# Nanobody mutations across the binding surface of the toxin MazF

The target is toxin MazF from Yersiniaceae, with this sequence: MIEYVPDAGDVVWLRTANGHQVVLVISAQAYNRRVGRMLCCPVTVDLKGYPFEVPLGGDPASAALADQLTSLDWRPRDAQLRGRAEPPALNAVRKLAHVLIG

The binder is a nanobody, and its starting sequence is: QVQLQESGGGLVQAGGSLRLSCAVSGSTSNVLAYDWYRQAPGKQRELVASLGRTGTTYYADSVKGRFTITRDNAKNTVYLQMNSLKPEDTAVYYCHAVAANLRSPVLEYHYWGQGTQVTVSS

In silico complex, binder last:
């Protein structure tokens, strides 16, 4: 059986010590596979109108929090695919991250 | 849509062993993980062990090396093997399942059993 490897644009469920969370994967699959980590942003349905909320759509509506970029080990967190972001949404997250990093 | 029923609890001497069982029925194809939680008197419910669909396990520090979570797919049963039991392990143990919501990638369903009492005497 082929192991699932997160790829950029994937919406992924993770088991964490603080419970479960859903993230949008930003880093490329080749990096994720080779290193065993991934860069990702949290996804939430608790929308506040915050400027770094990038809409992902859906019902209920959800957004990625582009300013909360982090690096996580995805294998011990039991990463499981839940869906994929549309390309414009992934691109918007990447652009906001670039602005923040310079 | 997922039903969970625990069994195997009881009274056991410190240092002893006990195996909890969680019979799983209903539609399980969307279950992401099975967990065991426990709640001791006067404390909040805490995650003890987790077994993900991919086989990945998690254990709370307080039980690492003593507890093992497993699943028998043929019997649709999740187990918690508890070895080297301590009085501090006394609690009601709950089986839990988290399942994918097919209409939303960000929402999930949570299912709980009724709980089984484990009492460890010194």
């Amino acid at each position: 059986m082929i192991e699932y490897v997160p790829d950029a644009g994937d919406v992924v469920w993770l088991r964490t010590a603080n419970g479960h969370q859903v993230v949008l994967v930003i880093s490329a699959q080749a990096y994720n596979r080779r290193v065993g980590r991934m860069l990702c942003c949290p996804v939430t349905v608790d929308l506040k109108g915050y400027p770094f909320e990038v809409p992902l759509g859906g019902d209920p509506a959800s957004a990625a929090l582009a300013d909360q970029l982090t690096s996580l080990d995805w294998r011990p967190r039991d990463a499981q695919l839940r869906g994929r972001a549309e390309p414009p949404a992934l691109n918007a997250v990447r652009k906001l991250a670039h602005v923040l990093i310079g | 849509q997922v039903q969970l029923q625990e069994s195997g609890g009881g009274l056991v001497q410190a240092g002893g062993s006990l195996r909890l069982s969680c019979a799983v029925s209903g539609s399980t194809s969307n279950v992401l993980a099975y967990d065991w939680y426990r709640q001791a008197p006067g404390k909040q419910r805490e995650l003890v062990a987790s077994l993900g669909r991919t086989g990945t396990t998690y254990y709370a520090d307080s039980v690492k090396g003593r507890f093992t979570i497993t699943r028998d797919n043929a019997k649709n049963t999740v187990y918690l093997q508890m070895n080297s039991l301590k009085p501090e392990d006394t609690a009601v143990y709950y089986c839990h399942a988290v399942a994918a919501n097919l209409r939303s990638p960000v929402l999930e369903y949570h299912y709980w059993g009724q709980g089984t009492q484990v009492t460890v005497s010194s």

All structures and outcomes below are computed predictions judged at the binding interface, not measurements; residues are numbered sequentially along each chain.

## CDR2 beside P76 and D78

Variant T54R shows parity in predicted affinity with the working design, which at this point is the starting sequence. In CDR2, the binder's T54 hydrogen-bonds to the target's D78. R54 instead reaches the backbone of the target's A79, while the binder's T56 picks up a hydrogen bond to D78. The likely reason for the parity is that one polar contact replaces another. The mutation is not carried forward.

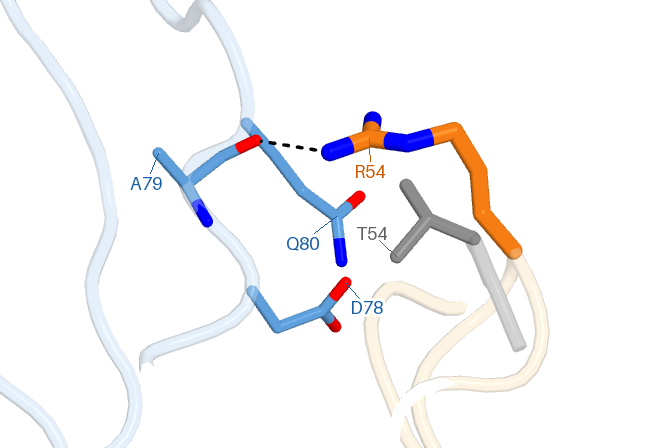
Close-up of T54R, with the old side chain in gray, the new one in orange and the target's D78, A79 and Q80 in blue. The close-ups each come from a single predicted structure, whose polar contacts are dashed; the text counts only contacts that most of the models share.

Bearing the T56V and P105L mutations, the binder is predicted to bind the target more strongly. V56, in CDR2, keeps the contact that T56 makes with the target's P76 and D78. In CDR3, P105 lies against the target's R82 and hydrogen-bonds to it through its backbone; L105 gives this up and settles against V11 and L56 of the target. A greasy leucine plausibly suits these nonpolar neighbors, but the mutations arrive together and their shares cannot be separated. Both enter the working design.

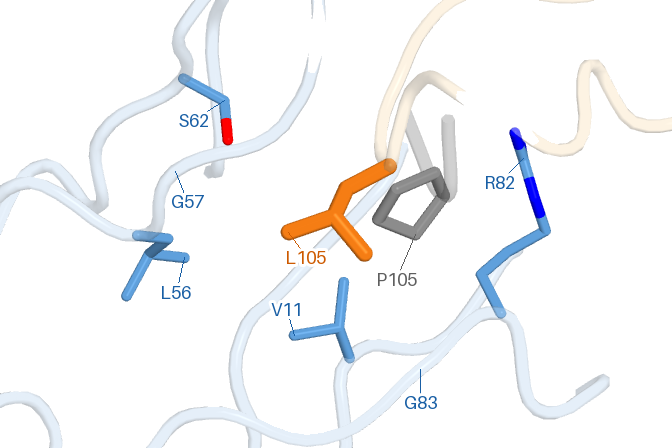
Close-up of P105L beside the target's V11, L56, G57, S62, R82 and G83.

Carrying V56T and H110N, the binder is expected to attach to the target less firmly. The first mutation restores the starting threonine, which still touches the target's D78 but no longer P76. At the end of CDR3, H110 only grazes the target's H20, and N110 makes no lasting contact. Threonine is more polar than valine, which may suit P76 less well, though H110N could also contribute. The working design keeps V56 and H110.

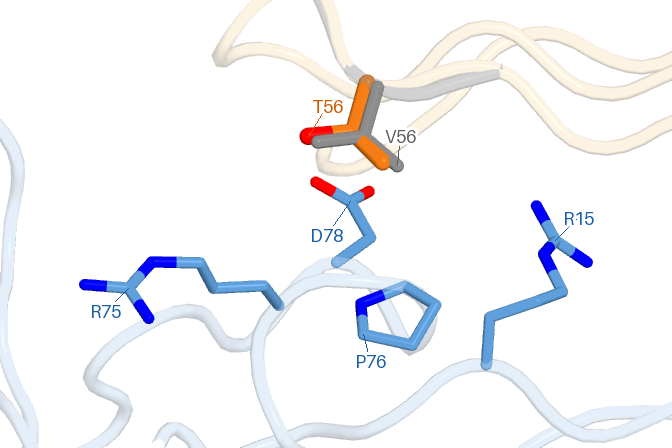
Close-up of V56T beside the target's R15, R75, P76 and D78.

## CDR1 and the middle of CDR3

Variant L32F with L105P shows a large loss in predicted affinity. In CDR1, F32 keeps L32's contacts with the target's W13 and Q80, including the backbone hydrogen bond to Q80, and adds R82. At position 105, proline regains a backbone hydrogen bond to R82 but leaves V11 and L56. The binder's A100 and N101 also lose their contacts with R82. Losing leucine's nonpolar contact is a plausible cause, but the pairing leaves the blame open. Neither mutation is kept.

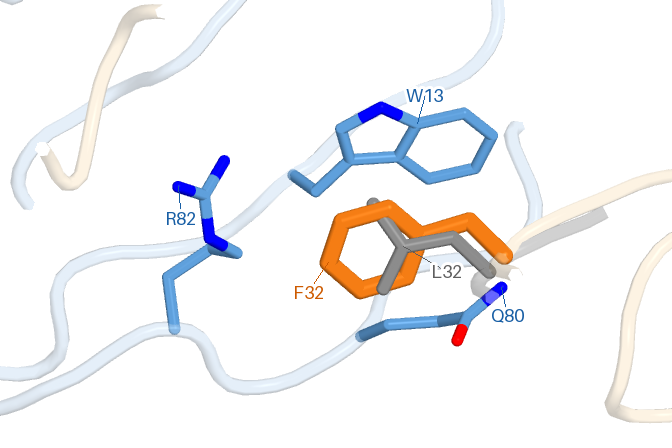
Close-up of L32F beside the target's W13, Q80 and R82.

Bearing L51F and S104L, the binder is predicted to bind the target much less strongly. In the working design, L51 in CDR2 has no lasting contact with the target, while S104 in CDR3 hydrogen-bonds to the target's R82 through its backbone. The model gives the variant no placement reliable enough to read new contacts from. Both side chains grow, so crowding is possible, but the contacts cannot confirm it. The working design is unchanged.

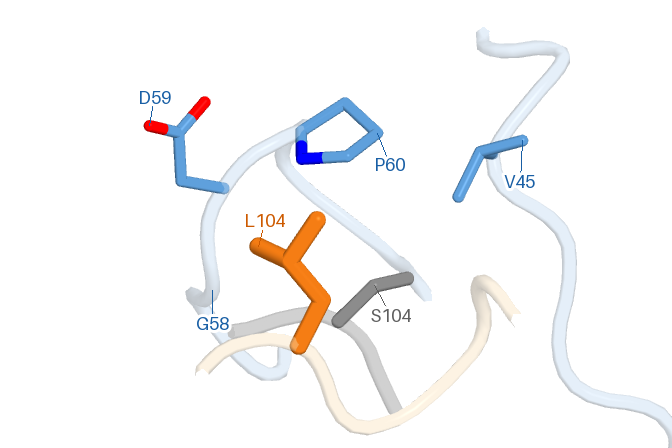
Close-up of S104L beside the target's V45, G58, D59 and P60.

Carrying S50E and L105Q, the binder is expected to attach to the target with equal firmness. In CDR2, S50 hydrogen-bonds to the target's R15; E50 forms a salt bridge with R15 and a hydrogen bond to H20, but sits near the like-charged D78. Q105 stays against V11, leaves L56, and gains contact with R82 and G83. Meanwhile, the binder's E108 loses its hold on H20. Attraction to R15 may be offset by repulsion from D78, although L105Q also affects the balance. Neither mutation is carried forward.

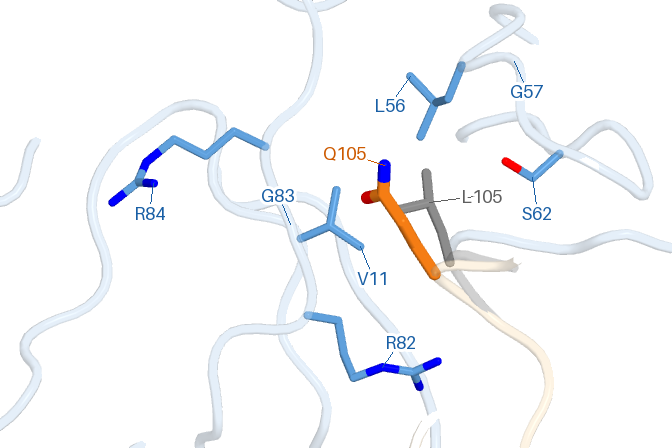
Close-up of L105Q beside the target's V11, L56, G57, S62, R82, G83 and R84.

## CDR3 between D59, R82 and H20

Variant D35V with A100N shows a large loss in predicted affinity. D35, in CDR1, has no lasting contact with the target in the working design, whereas A100, in CDR3, rests against the target's R82. The variant's predicted placement is too uncertain to show what V35 or N100 would touch, so the contacts do not explain the result. D35 and A100 stay.

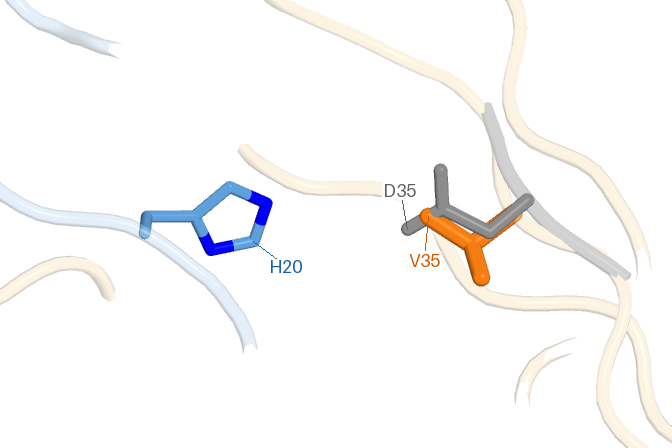
Close-up of D35V beside the target's H20, with the variant laid onto the earlier design's pose.

Bearing S104R and E108F, the binder is predicted to bind the target much less strongly. R104 trades S104's backbone hydrogen bond to the target's R82 for a salt bridge and hydrogen bond with D59. E108 hydrogen-bonds to W13 and H20 of the target; F108 covers both, plus V22 and R82, without those hydrogen bonds. These new contacts look favorable and do not explain the loss. The bulk of the two new side chains may disturb the loop, since the binder's R103, L105 and V106 each lose a contact. The working design retains S104 and E108.

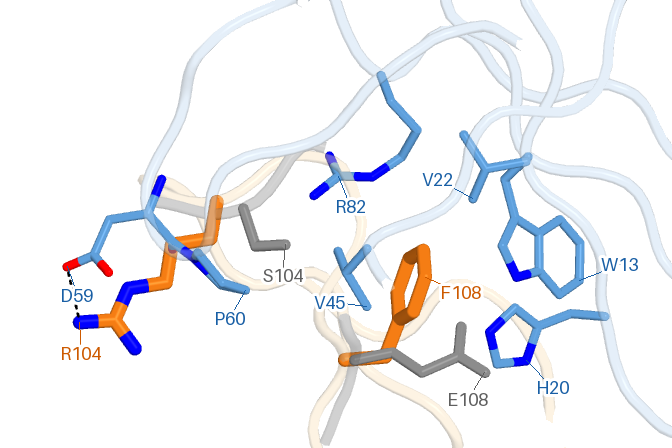
Close-up of E108F and S104R beside the target's W13, H20, V22, V45, D59, P60 and R82.

Carrying T54S and L105H, the binder is expected to attach to the target far less firmly. T54 hydrogen-bonds to the target's D78 and lies along Q80, while L105 sits against V11 and L56. No trustworthy placement emerges for the variant, so its new contacts remain unknown. Histidine is more polar than leucine and may suit V11 and L56 poorly, but T54S could share the blame. Neither mutation is kept.

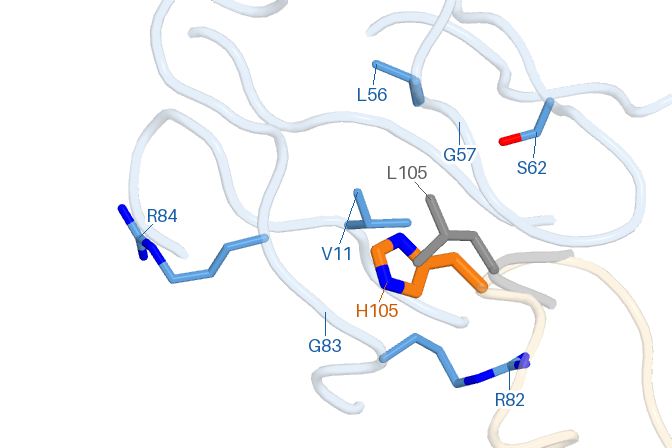
Close-up of L105H beside the target's V11, L56, G57, S62, R82, G83 and R84.

## Around R15, R82 and H20

Variant V98P with A100E shows a gain in predicted affinity. Early in CDR3, V98 skims the target's W13, and P98 skims W13 and R15. A100 rests against R82, while E100 has only light contact with L81 and R82. Elsewhere, the binder's D35 forms a salt bridge with the target's R15, and L47, in the framework, moves against R15. Glutamate's negative charge plausibly suits a site near R82, but the mutations are not tested apart. Both join the working design.

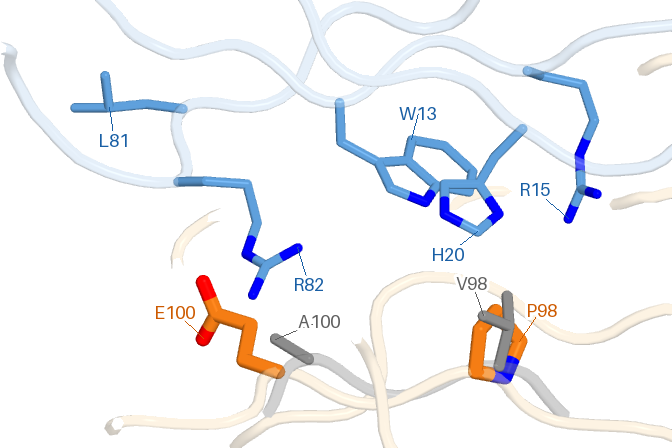
Close-up of A100E and V98P beside the target's W13, R15, H20, L81 and R82.

Bearing P98V and N101S, the binder is predicted to bind the target much less strongly. V98 keeps a light touch on the target's W13 but loses R15, and S101 meets R82 as faintly as N101 does. These small local changes do not account for so large a loss. Other binder residues retreat too: L47 from R15, V56 from P76 and Y58 from A17. P98 and N101 remain in the working design.

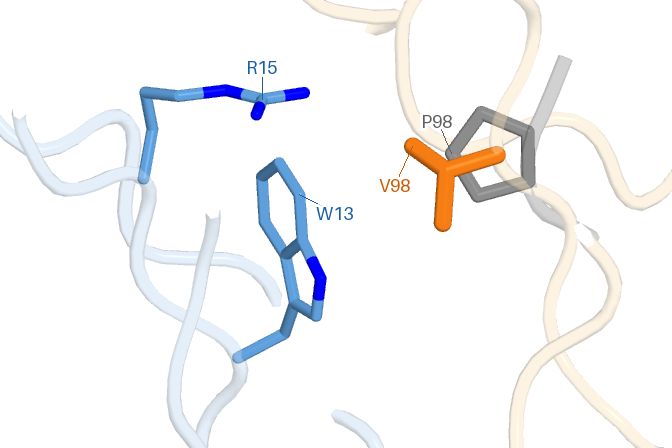
Close-up of P98V beside the target's W13 and R15.

Carrying Y58N, the binder is expected to attach to the target with equal firmness. In CDR2, Y58 lies against the target's R15 and A17. N58 keeps R15, loses A17 and hydrogen-bonds to the backbone of P76, while the binder's S50 lets go of R15. The new polar contact probably makes up for the lost aromatic surface. Y58 stays in the working design.

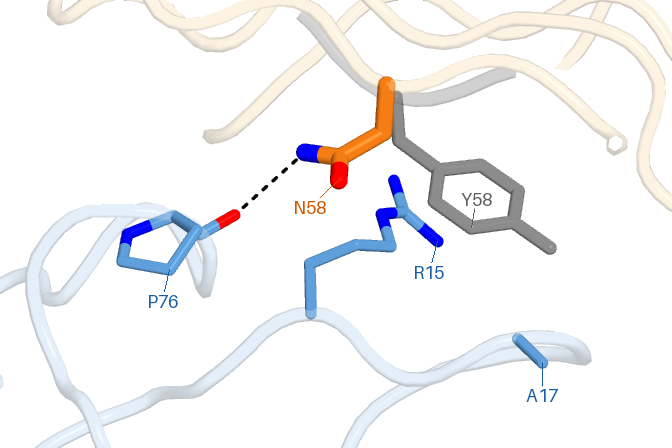
Close-up of Y58N beside the target's R15, A17 and P76.

Variant E108V shows a gain in predicted affinity, and here the mutation stands alone. Near the end of CDR3, E108 hydrogen-bonds to the target's W13 and H20 and forms a salt bridge with R82. V108 gives up all of these and simply rests against H20. Backbone hydrogen bonds appear from the binder's N101 to R82 and from V106 to H20, while the one from L107 to R82 disappears. A compact, nonpolar side chain seems to suit H20 better than a charged one. V108 enters the working design.

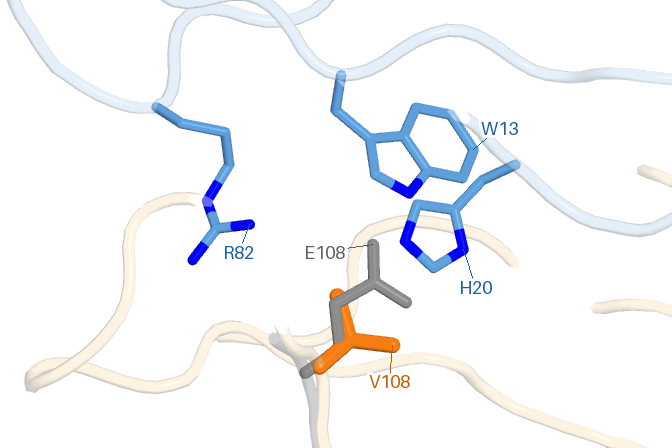
Close-up of E108V beside the target's W13, H20 and R82.

## CDR1 against W13 and Q80

Bearing the L32R mutation, the binder is predicted to bind the target with unchanged strength. R32 keeps L32's contacts with the target's W13 and Q80, including the backbone hydrogen bond to Q80. Its side chain adds hydrogen bonds to Q80 and to the backbone of L81, but its positive charge lies close to R82. That repulsion may cancel the added polar contacts. The working design keeps L32.

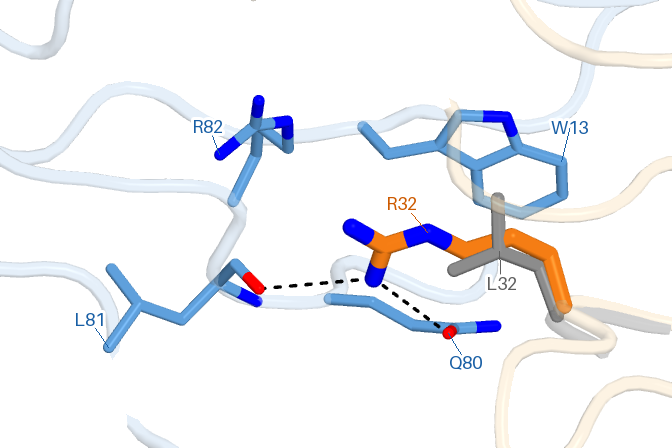
Close-up of L32R beside the target's W13, Q80, L81 and R82.

Carrying L32Y and P98S, the binder is expected to attach to the target far less firmly. Y32 reproduces L32's contacts with the target's W13 and Q80. S98 loses P98's light touch on W13 and R15. The binder's E100 also loses its salt bridge with R82, L47 leaves R15, and V56 leaves P76. The lost charge pairing may weaken the interface, but the two mutations cannot be judged separately. Neither is carried forward.

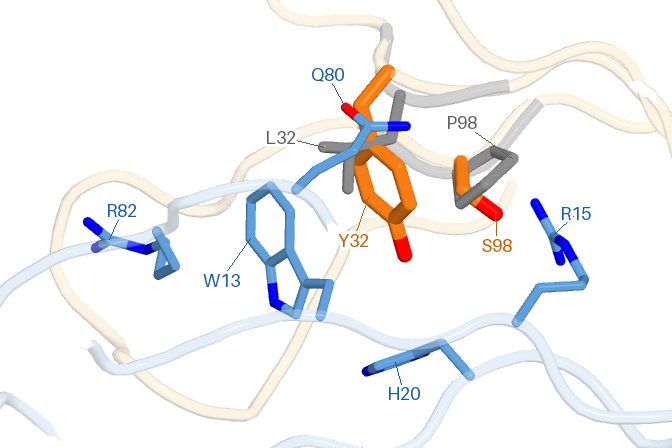
Close-up of L32Y and P98S beside the target's W13, R15, H20, Q80 and R82.

Variant L32Q shows a loss in predicted affinity. Q32 gains a hydrogen bond to the target's W13 and keeps the backbone hydrogen bond to Q80, but its side chain no longer rests against Q80. The binder's R53 and T54 lose their contacts with Q80 as well. The new polar contact probably does not repay this weaker hold on Q80, which R32 largely preserves. L32 stays.

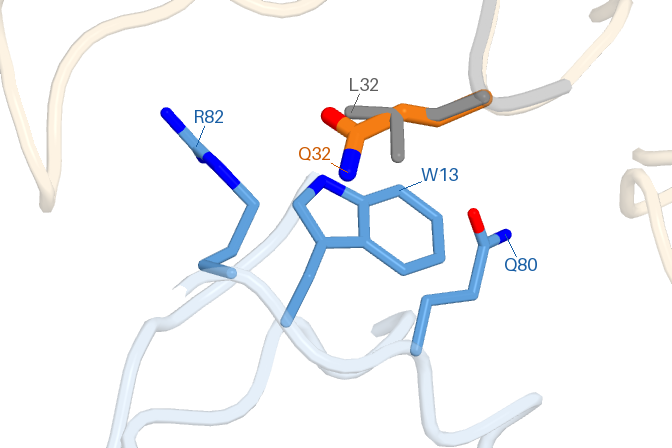
Close-up of L32Q beside the target's W13, Q80 and R82.

## The final design

The best design overall is the working design carrying T56V, V98P, A100E, P105L and E108V, and its predicted affinity is far better than that of the start: QVQLQESGGGLVQAGGSLRLSCAVSGSTSNVLAYDWYRQAPGKQRELVASLGRTGVTYYADSVKGRFTITRDNAKNTVYLQMNSLKPEDTAVYYCHAPAENLRSLVLVYHYWGQGTQVTVSS

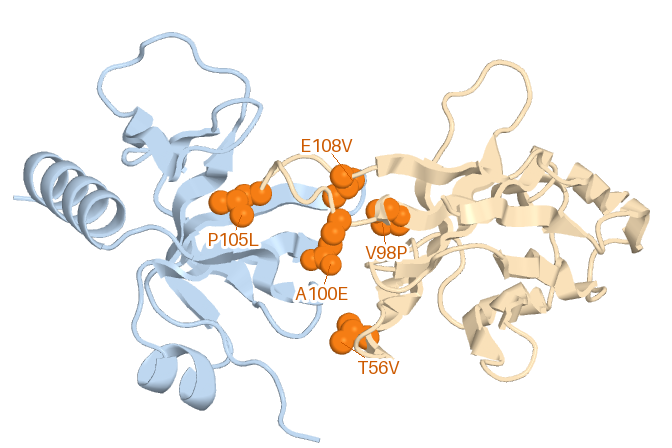
The whole final complex, with the target in pale blue, the binder in pale orange and the side chains that differ from the start as orange spheres.

## What this target wants from a binder

The predictions favor leucine at position 32, against the target's W13 and Q80. Arginine matches it and glutamine falls short; phenylalanine and tyrosine appear only in losing pairs, so their own effects are unknown.

Around the target's R15, the final model places D35 in a salt bridge, with L47, S50 and Y58 close by. Glutamate at 50 and asparagine at 58 seem tolerable, the former tested only alongside L105Q. Valine at 56 suits P76 and D78, and threonine at 54 serves D78 and Q80, though the evidence for V56 comes from pairs.

In CDR3, leucine at 105 suits the nonpolar patch near V11. Proline and histidine there accompany large losses, and glutamine accompanies parity, always with a second mutation present. Glutamate at 100 can pair with R82, and proline at 98 is favored, again on paired evidence. The backbone of S104 holds R82, and larger side chains at 104 appear only in variants with large losses.

The clearest lesson in CDR3 is at 108, where valine alone improves on glutamate beside H20. Phenylalanine there, tested with S104R, goes with a large loss, so compact and nonpolar is the safer choice. Overall, the predictions favor negative charge near R15 and R82 and small nonpolar side chains where CDR3 meets the surface. They advise caution with added bulk at 104 and 108, and with polar replacements at 105.